The target was a Toprim domain-containing protein from Cuniculiplasma, possibly a single domain of it. The site spanned helices, strands and loops, with a largely hydrophobic surface and several charged residues.

Target sequence: MEPIIVEGDHDVKALREVGITGEIIKINQGISIENFCSRISSQYSKVILLTDFDRKGNELQSKISEILQSYGCKINSRFWYFIDHSFKIKSVEDLPWLLQENQ

Starting nanobody sequence: EVQLVESGGGVVQPGGSLRLSCVASRITGIILGMAWYRQTPGNQRDWLATIIGLVLVIYADSVKGRFTVSRDNAKNTVYLQMNSLRPEDTALYYCRDETYGYWGQGTLVTVSS

The predicted pose of the binder on its target:
């Protein structure tokens, strides 16, 4: 089962709050993005990439996708694009706020 | 590959109600969200609603207040409750897995007197 890659702890909490299960991996800030992607590609052939929706998150989405593809890892960004184009939130952390506006 | 099967379509009078089901099986990956779409002949599929995880539901303006999405996680089933149906709601209704983009086969809803 492919993991979901997110930026931080608050994103993990937000995904769990809306009932998403499975393996979630946080981007490791203590190593280079190249090293992080190398480690991911050594363990997984496919990932779901769910960075934030601000400028930094867009840059990470592109950079991580590029590096993982170079290792032959398949990246699923479908859900990220759906959220980015459908809502006015800046972070995965903000997903539960949509409950208050759509319920 | 996940398999999606819609059911519950039929013929109903204007103002009536109908509940559609989408059963997911062969789940080998994570399902982040499930969506309902509909399609009339000659047109693209129109997005209606998406449930993210278990509880976060977002609706298109065209169906907000009339359609309700819910999920029974134990049955791997997502429901679309359609109320106050109108002739323009006549369409082939599809569910879609928003993680991978797979479609079900569709279930036909006809609203006519």
């Amino acid at each position: 089962m492919e993991p979901i890659i997110v930026e931080g702890d608050h994103d993990v909490k937000a995904l769990r709050e809306v009932g998403i299960t499975g393996e979630i991996i946080k981007i490791n800030q203590g190593i280079s993005i190249e090293n992080f992607c190398s480690r991911i590609s050594s363990q997984y052939s496919k990932v779901i990439l769910l960075t934030d929706f601000d400028r930094k998150g867009n840059e990470l989405q592109s950079k991580i996708s590029e590096i993982l593809q170079s290792y032959g890892c398949k990246i699923n960004s479908r859900f990220w694009y759906f959220i980015d184009h459908s809502f006015k939130i800046k972070s995965v952390e903000d997903l539960p706020w949509l409950l208050q506006e759509n319920q | 590959e996940v398999q999606l099967v819609e059911s519950g379509g039929g013929v109903v009078q204007p103002g009536g109600s109908l509940r559609l089901s989408c059963v997911a099986s062969r789940i080998t990956g994570i399902i982040l969200g499930m969506a309902w779409y509909r399609q009339t002949p000659g047109n693209q599929r129109d997005w209606l609603a998406t449930i993210i995880g278990l509880v976060l539901v977002i609706y298109a303006d065209s169906v907000k207040g009339r359609f309700t999405v819910s999920r029974d996680n134990a049955k791997n089933t997502v429901y679309l409750q359609m109320n106050s149906l109108r002739p323009e709601d006549t369409a082939l209704y599809y569910c879609r897995d928003e993680t991978y983009g797979y479609w079900g086969q569709g279930t036909l809803v006809t609203v006519s007197s």

Numbering ran sequentially along each chain, without an antibody scheme. All structures and changes in binding came from computation, not experiment. At the start, the binder's CDR1 lay near the target's N-terminus, CDR2 covered a hydrophobic patch around target Val18, and CDR3 reached target Glu2, Asn76 and Arg78. Each mutant was compared with the working design, the best up to that point.

The mutant with tryptophan in place of Leu54 and phenylalanine in place of Leu56 was predicted to lose affinity. Position 54 gave up its backbone hydrogen bond to target Val18 and packed against Thr21 instead of Gly19. Phe56 kept target Val18 and Leu99 but lost Leu95 and Leu98, suggesting that the rings fitted less well than the leucines.

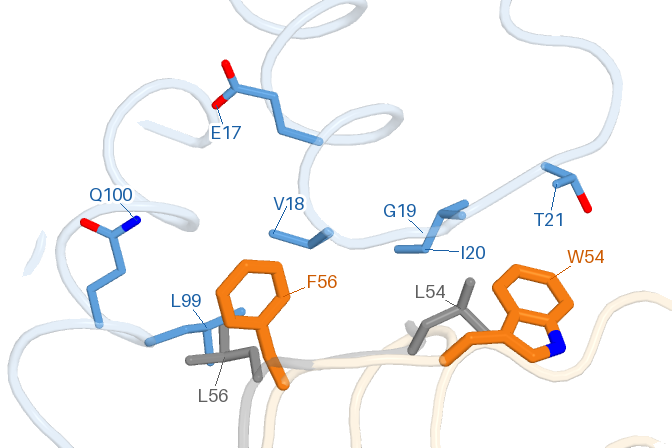
Tryptophan and phenylalanine in place of Leu54 and Leu56 near target Val18, Thr21 and Leu99, with old side chains gray, new ones orange and target residues blue. Each close-up shows one of several predicted models, with close polar atoms joined by dashes; a bond that most other predictions lack is treated as absent in the text.

With histidine in place of both Gly53 and Val55, the modelled binder gripped the target far less tightly. His53 hydrogen-bonded to the backbone of target Val18, while His55 left Val18 and Leu99 for Gln103. The pose shifted and binder Leu54 lost its backbone bond, perhaps because the loop had no room for the added bulk.

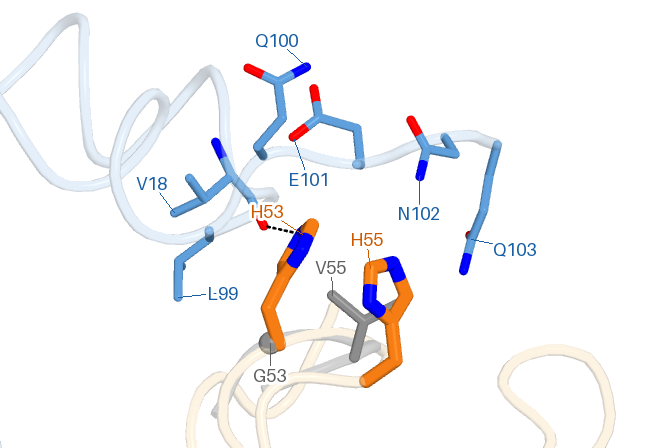
Histidines in place of Gly53 and Val55 near target Val18, Leu99 and Gln103, with the old binder laid onto the new pose.

Valine in place of Gly29, with glutamate in place of Tyr100, produced looser predicted binding. Val29 found no stable contact. Glu100 gained a salt bridge to target Lys46 and a hydrogen bond to Asn76, but put a negative charge beside target Glu2, the tyrosine's former hydrogen-bond partner. Repulsion may have outweighed the gains.

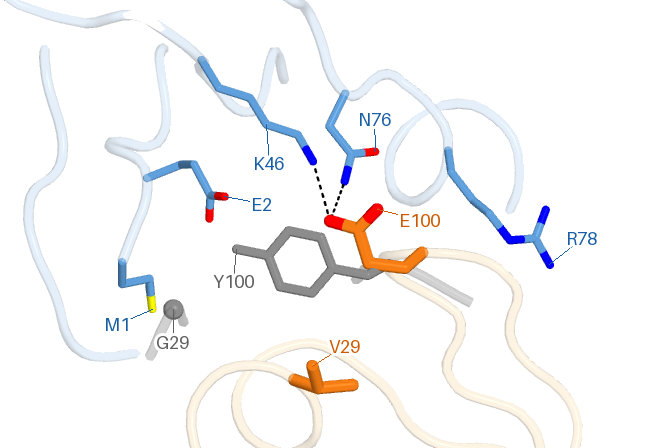
Valine in place of Gly29 and glutamate in place of Tyr100, with target Glu2, Lys46 and Asn76.

When methionine in place of Ile30 was tried with tyrosine in place of Leu56, binding dropped sharply in the model. The original residues had packed against target Met1 and Ile4, and against the Val18 patch, respectively. The mutant could not be placed reliably, so no contacts were available to explain the loss.

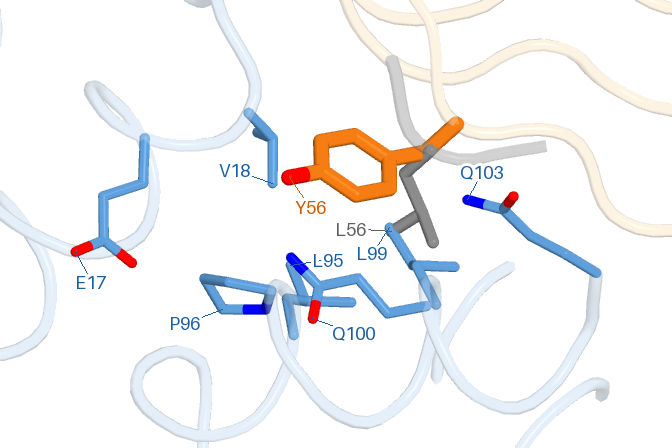
Tyrosine in place of Leu56, with target Val18, Leu95 and Leu99.

With leucine in place of Ile52 and valine in place of Leu54, predicted engagement with the target faded. Leu52 added target Phe82 and Ile83 to the existing contact with Phe79, and Val54 preserved the backbone bond to Val18. The contacts did not account for the decline.

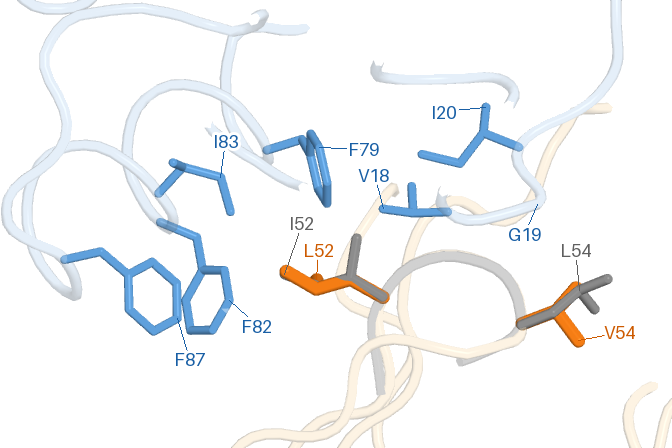
Leucine in place of Ile52 and valine in place of Leu54, with target Val18, Phe79, Phe82 and Ile83.

The mutant with histidine in place of Gly29, arginine in place of Val55 and isoleucine in place of Val57 gained predicted affinity and became the working design. Arg55 lost valine's contact with target Leu99 but hydrogen-bonded to the backbones of Arg16, Glu17 and Val18. Arginine suits the exposed carbonyls at a helix end, which may have helped, although no mutant isolated it. His29 and Ile57 only grazed the target, while binder Ile30 gained a backbone bond to target Glu2.

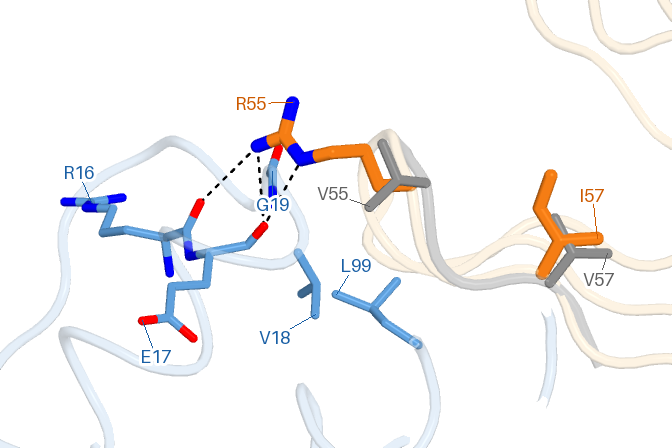
Arginine in place of Val55 and isoleucine in place of Val57, with target Arg16, Glu17 and Val18.

The form with alanine in place of Gly53 and lysine in place of Arg96 was expected to hold the target much less tightly. Ala53 pressed against target Val18, Gly19 and Ile20, which glycine had only brushed. Lys96 kept a positive charge near target Arg78, and binder Glu98 lost its salt bridge and backbone bond to that arginine. Either crowding or the disturbed CDR3 could have been responsible.

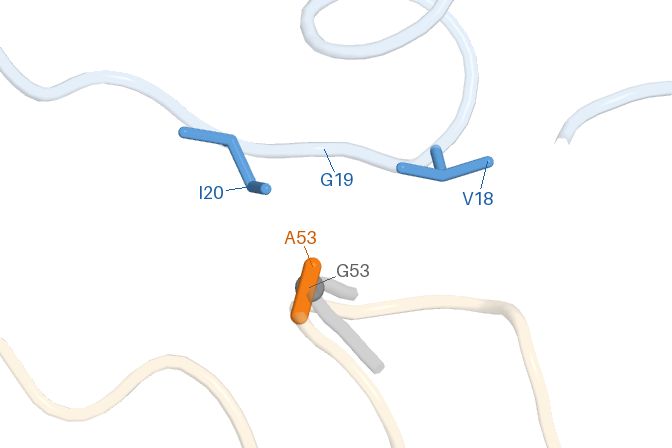
Alanine in place of Gly53, with target Val18, Gly19 and Ile20.

Glycine in place of Arg96 and phenylalanine in place of Tyr100 gave weaker computed binding. Gly96 removed the like charge near target Arg78. Phe100, lacking a hydroxyl, kept its packing against target Asn76 but lost Glu2, as did binder Ile30. Any electrostatic relief apparently failed to compensate.

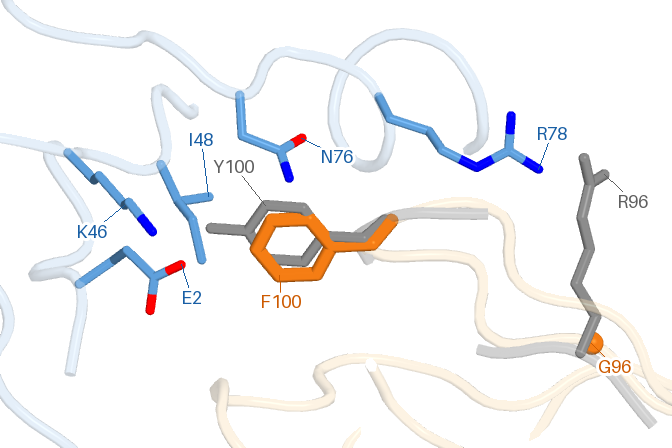
Glycine in place of Arg96 and phenylalanine in place of Tyr100, with target Glu2, Asn76 and Arg78.

Histidine in place of Leu32 was tried with arginine in place of Gly33, and modelled binding fell steeply. Leu32 had nestled among target Ile4, Ile20, Ile48 and Phe79, with Gly33 just reaching Phe79. No dependable pose emerged, though polar side chains would plausibly be costly to bury there.

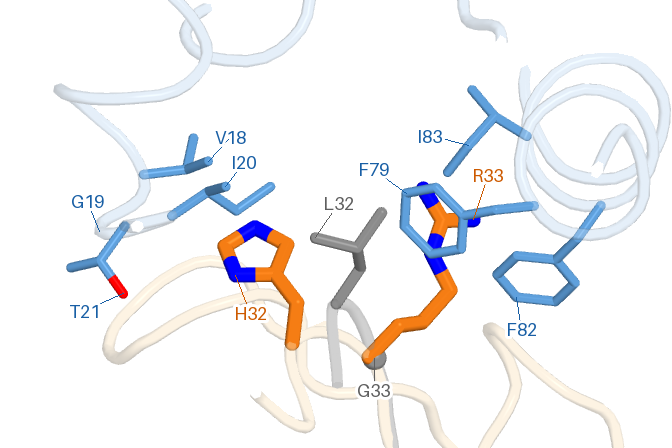
Histidine in place of Leu32 and arginine in place of Gly33, laid onto the earlier pose near target Ile20 and Phe79.

With leucine in place of Thr28, lysine in place of Ile30 and phenylalanine in place of Gly33, engagement likely faded markedly. Leu28 made no lasting contact, and Lys30 exchanged the backbone bond to target Glu2 for packing against Met1. Phe33 reached target Arg78, Phe79 and Phe82, but binder Ile52 and Tyr100 lost packing, as though the ring held the surfaces apart.

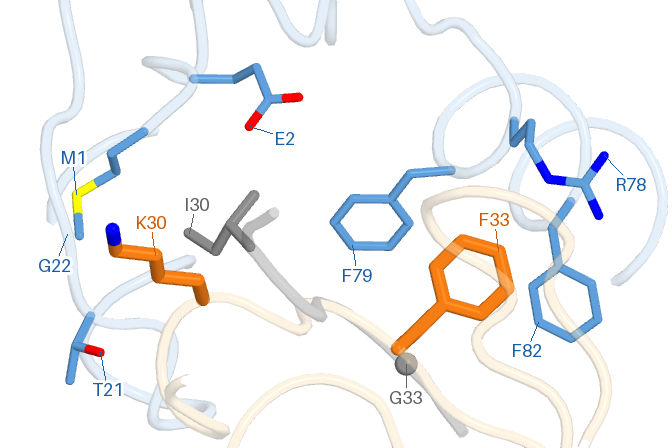
Lysine in place of Ile30 and phenylalanine in place of Gly33, with target Met1, Glu2, Phe79 and Phe82.

The mutant with leucine in place of Ile27 and phenylalanine in place of Tyr100 lost predicted affinity. Position 27 had scarcely met the target. Phe100 still lay against target Glu2 but could not hydrogen-bond to it and no longer packed against Asn76, again suggesting a role for the hydroxyl.

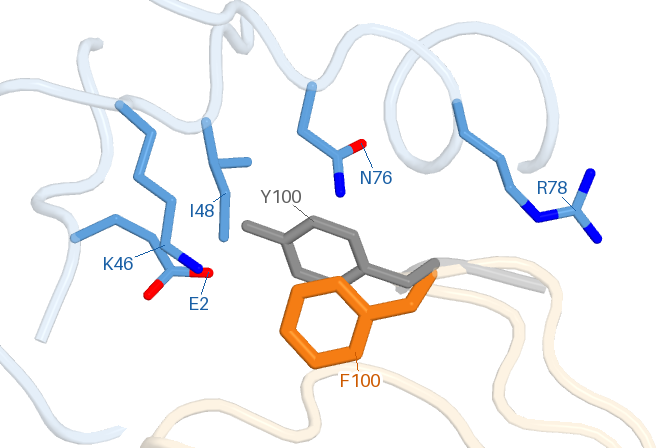
Phenylalanine in place of Tyr100, with target Glu2 and Asn76.

With phenylalanine in place of Leu32, tyrosine in place of Leu54 and arginine in place of Tyr100, the modelled grip was far weaker. Both new rings kept the leucines' contacts. Arg100 formed a salt bridge with target Glu2 but lost the tyrosine's packing, and binder Ile30 parted from Glu2. Charge pairing seemed insufficient, although the rings may also have caused strain.

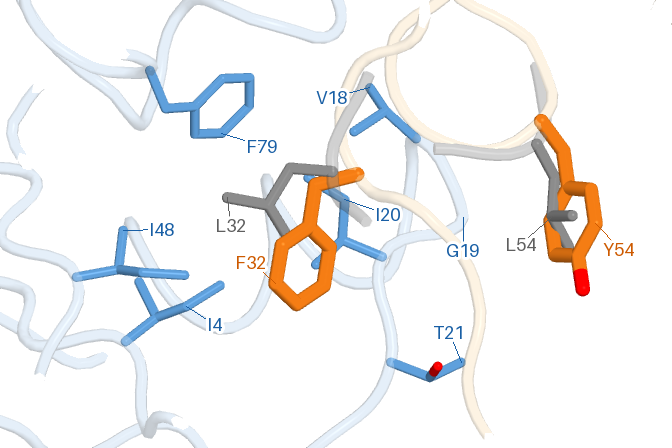
Phenylalanine in place of Leu32 and tyrosine in place of Leu54, with target Ile4, Val18, Ile20 and Phe79.

Proline in place of Ile30 and alanine in place of Leu56 produced tighter predicted binding, and both were carried forward. Pro30 gave up the backbone bond to target Glu2 but packed against Met1, Glu2 and Ile48, and may have stiffened CDR1. Ala56 retained target Val18 and Leu98 while binder Arg55 took over Leu99, suggesting that a smaller residue let CDR2 settle.

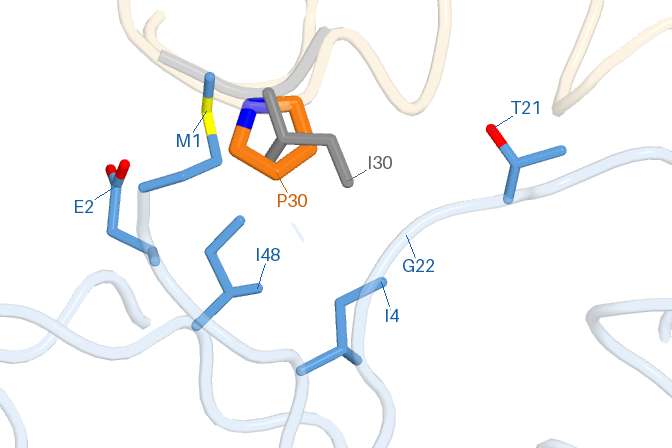
Proline in place of Ile30, with target Met1, Glu2 and Ile48.

When alanine in place of Gly33 was tried with glycine in place of Ile58, computed binding rose, and this became the working design. Ala33 packed against target Phe79, its methyl group perhaps filling a small gap. Gly58 largely gave up isoleucine's contact with target Phe87, so any benefit there was not evident from the contacts.

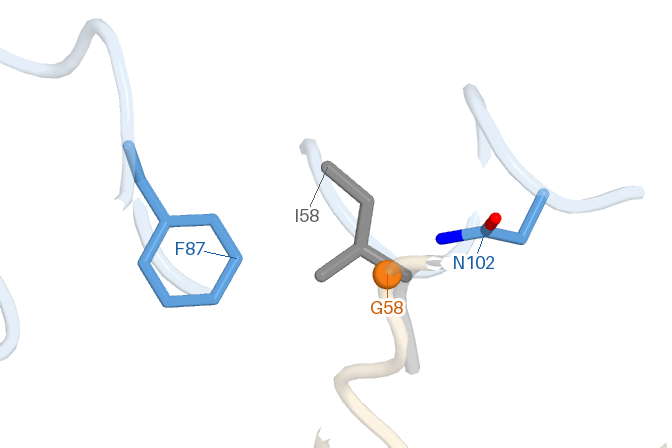
Glycine in place of Ile58, with target Phe87 and Asn102.

With isoleucine in place of Thr50 and asparagine in place of Arg96, engagement was expected to fade. Asn96 removed the like charge beside target Arg78. Ile50 kept target Phe82, but both it and binder Ile52 lost Phe87, so the larger side chain may have unsettled packing against the aromatic patch.

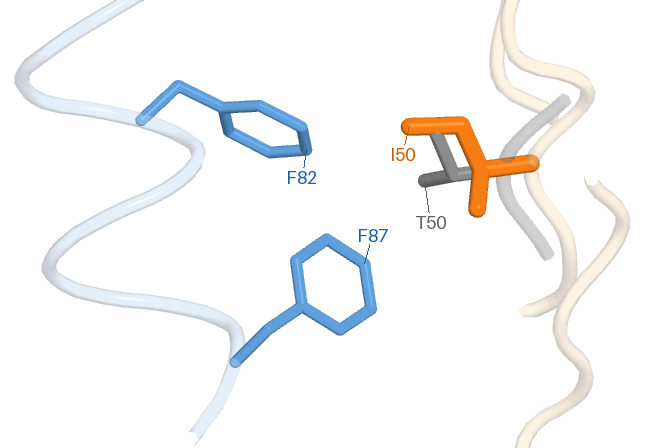
Isoleucine in place of Thr50, with target Phe82 and Phe87.

The mutant with asparagine in place of Leu54 and aspartate in place of Arg55 lost much of its predicted affinity and had no reliable pose. The original pair had hydrogen-bonded to the backbone of target Glu17 and Val18. Aspartate's side chain cannot donate to those carbonyls and might have been repelled by Glu17.

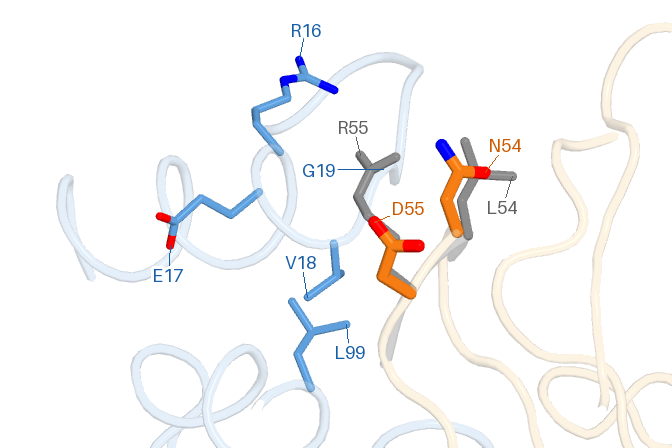
Asparagine in place of Leu54 and aspartate in place of Arg55, laid onto the earlier pose near target Glu17 and Val18.

The best design overall carried His29, Pro30, Ala33, Arg55, Ala56, Ile57 and Gly58. It was predicted to bind far better than the starting nanobody, with a confidently modelled interface.

Final sequence: EVQLVESGGGVVQPGGSLRLSCVASRITHPILAMAWYRQTPGNQRDWLATIIGLRAIGYADSVKGRFTVSRDNAKNTVYLQMNSLRPEDTALYYCRDETYGYWGQGTLVTVSS

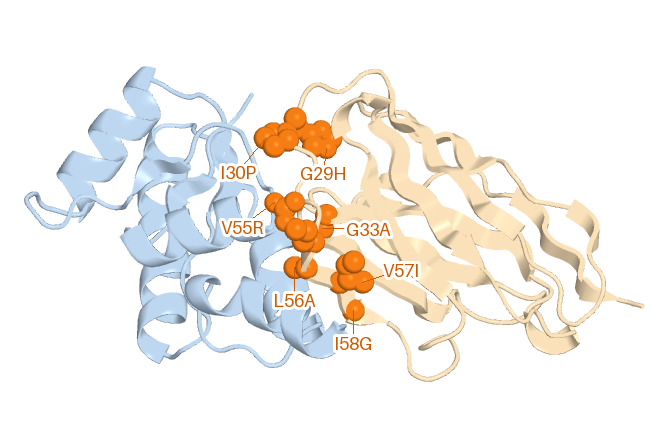
The final complex, with the target pale blue, the binder pale orange and side chains differing from the start as orange spheres.

Replacements were always combined, so individual preferences remained inferences. The predictions favored compact hydrophobic packing: binder Pro30 by the target's N-terminus, Leu32 among target Ile4, Ile20, Ile48 and Phe79, and Ala33 against Phe79. In CDR2 they favored Thr50 and Ile52 against target Phe82, Ile83 and Phe87, small residues at 53, 56 and 58, and Leu54 and Arg55 bonded to the backbone around target Val18. In CDR3 they favored Glu98 paired with target Arg78 and Tyr100 donating a hydrogen bond to target Glu2. Binder Arg96 looked unfavorable beside Arg78, yet no mutant replacing it improved. The changes to avoid, on these predictions, were rings at binder positions 32, 33, 54 and 56, any side chain at 53, polar groups in the hydrophobic patch under CDR1, a negative charge at 55, and loss of the tyrosine at 100.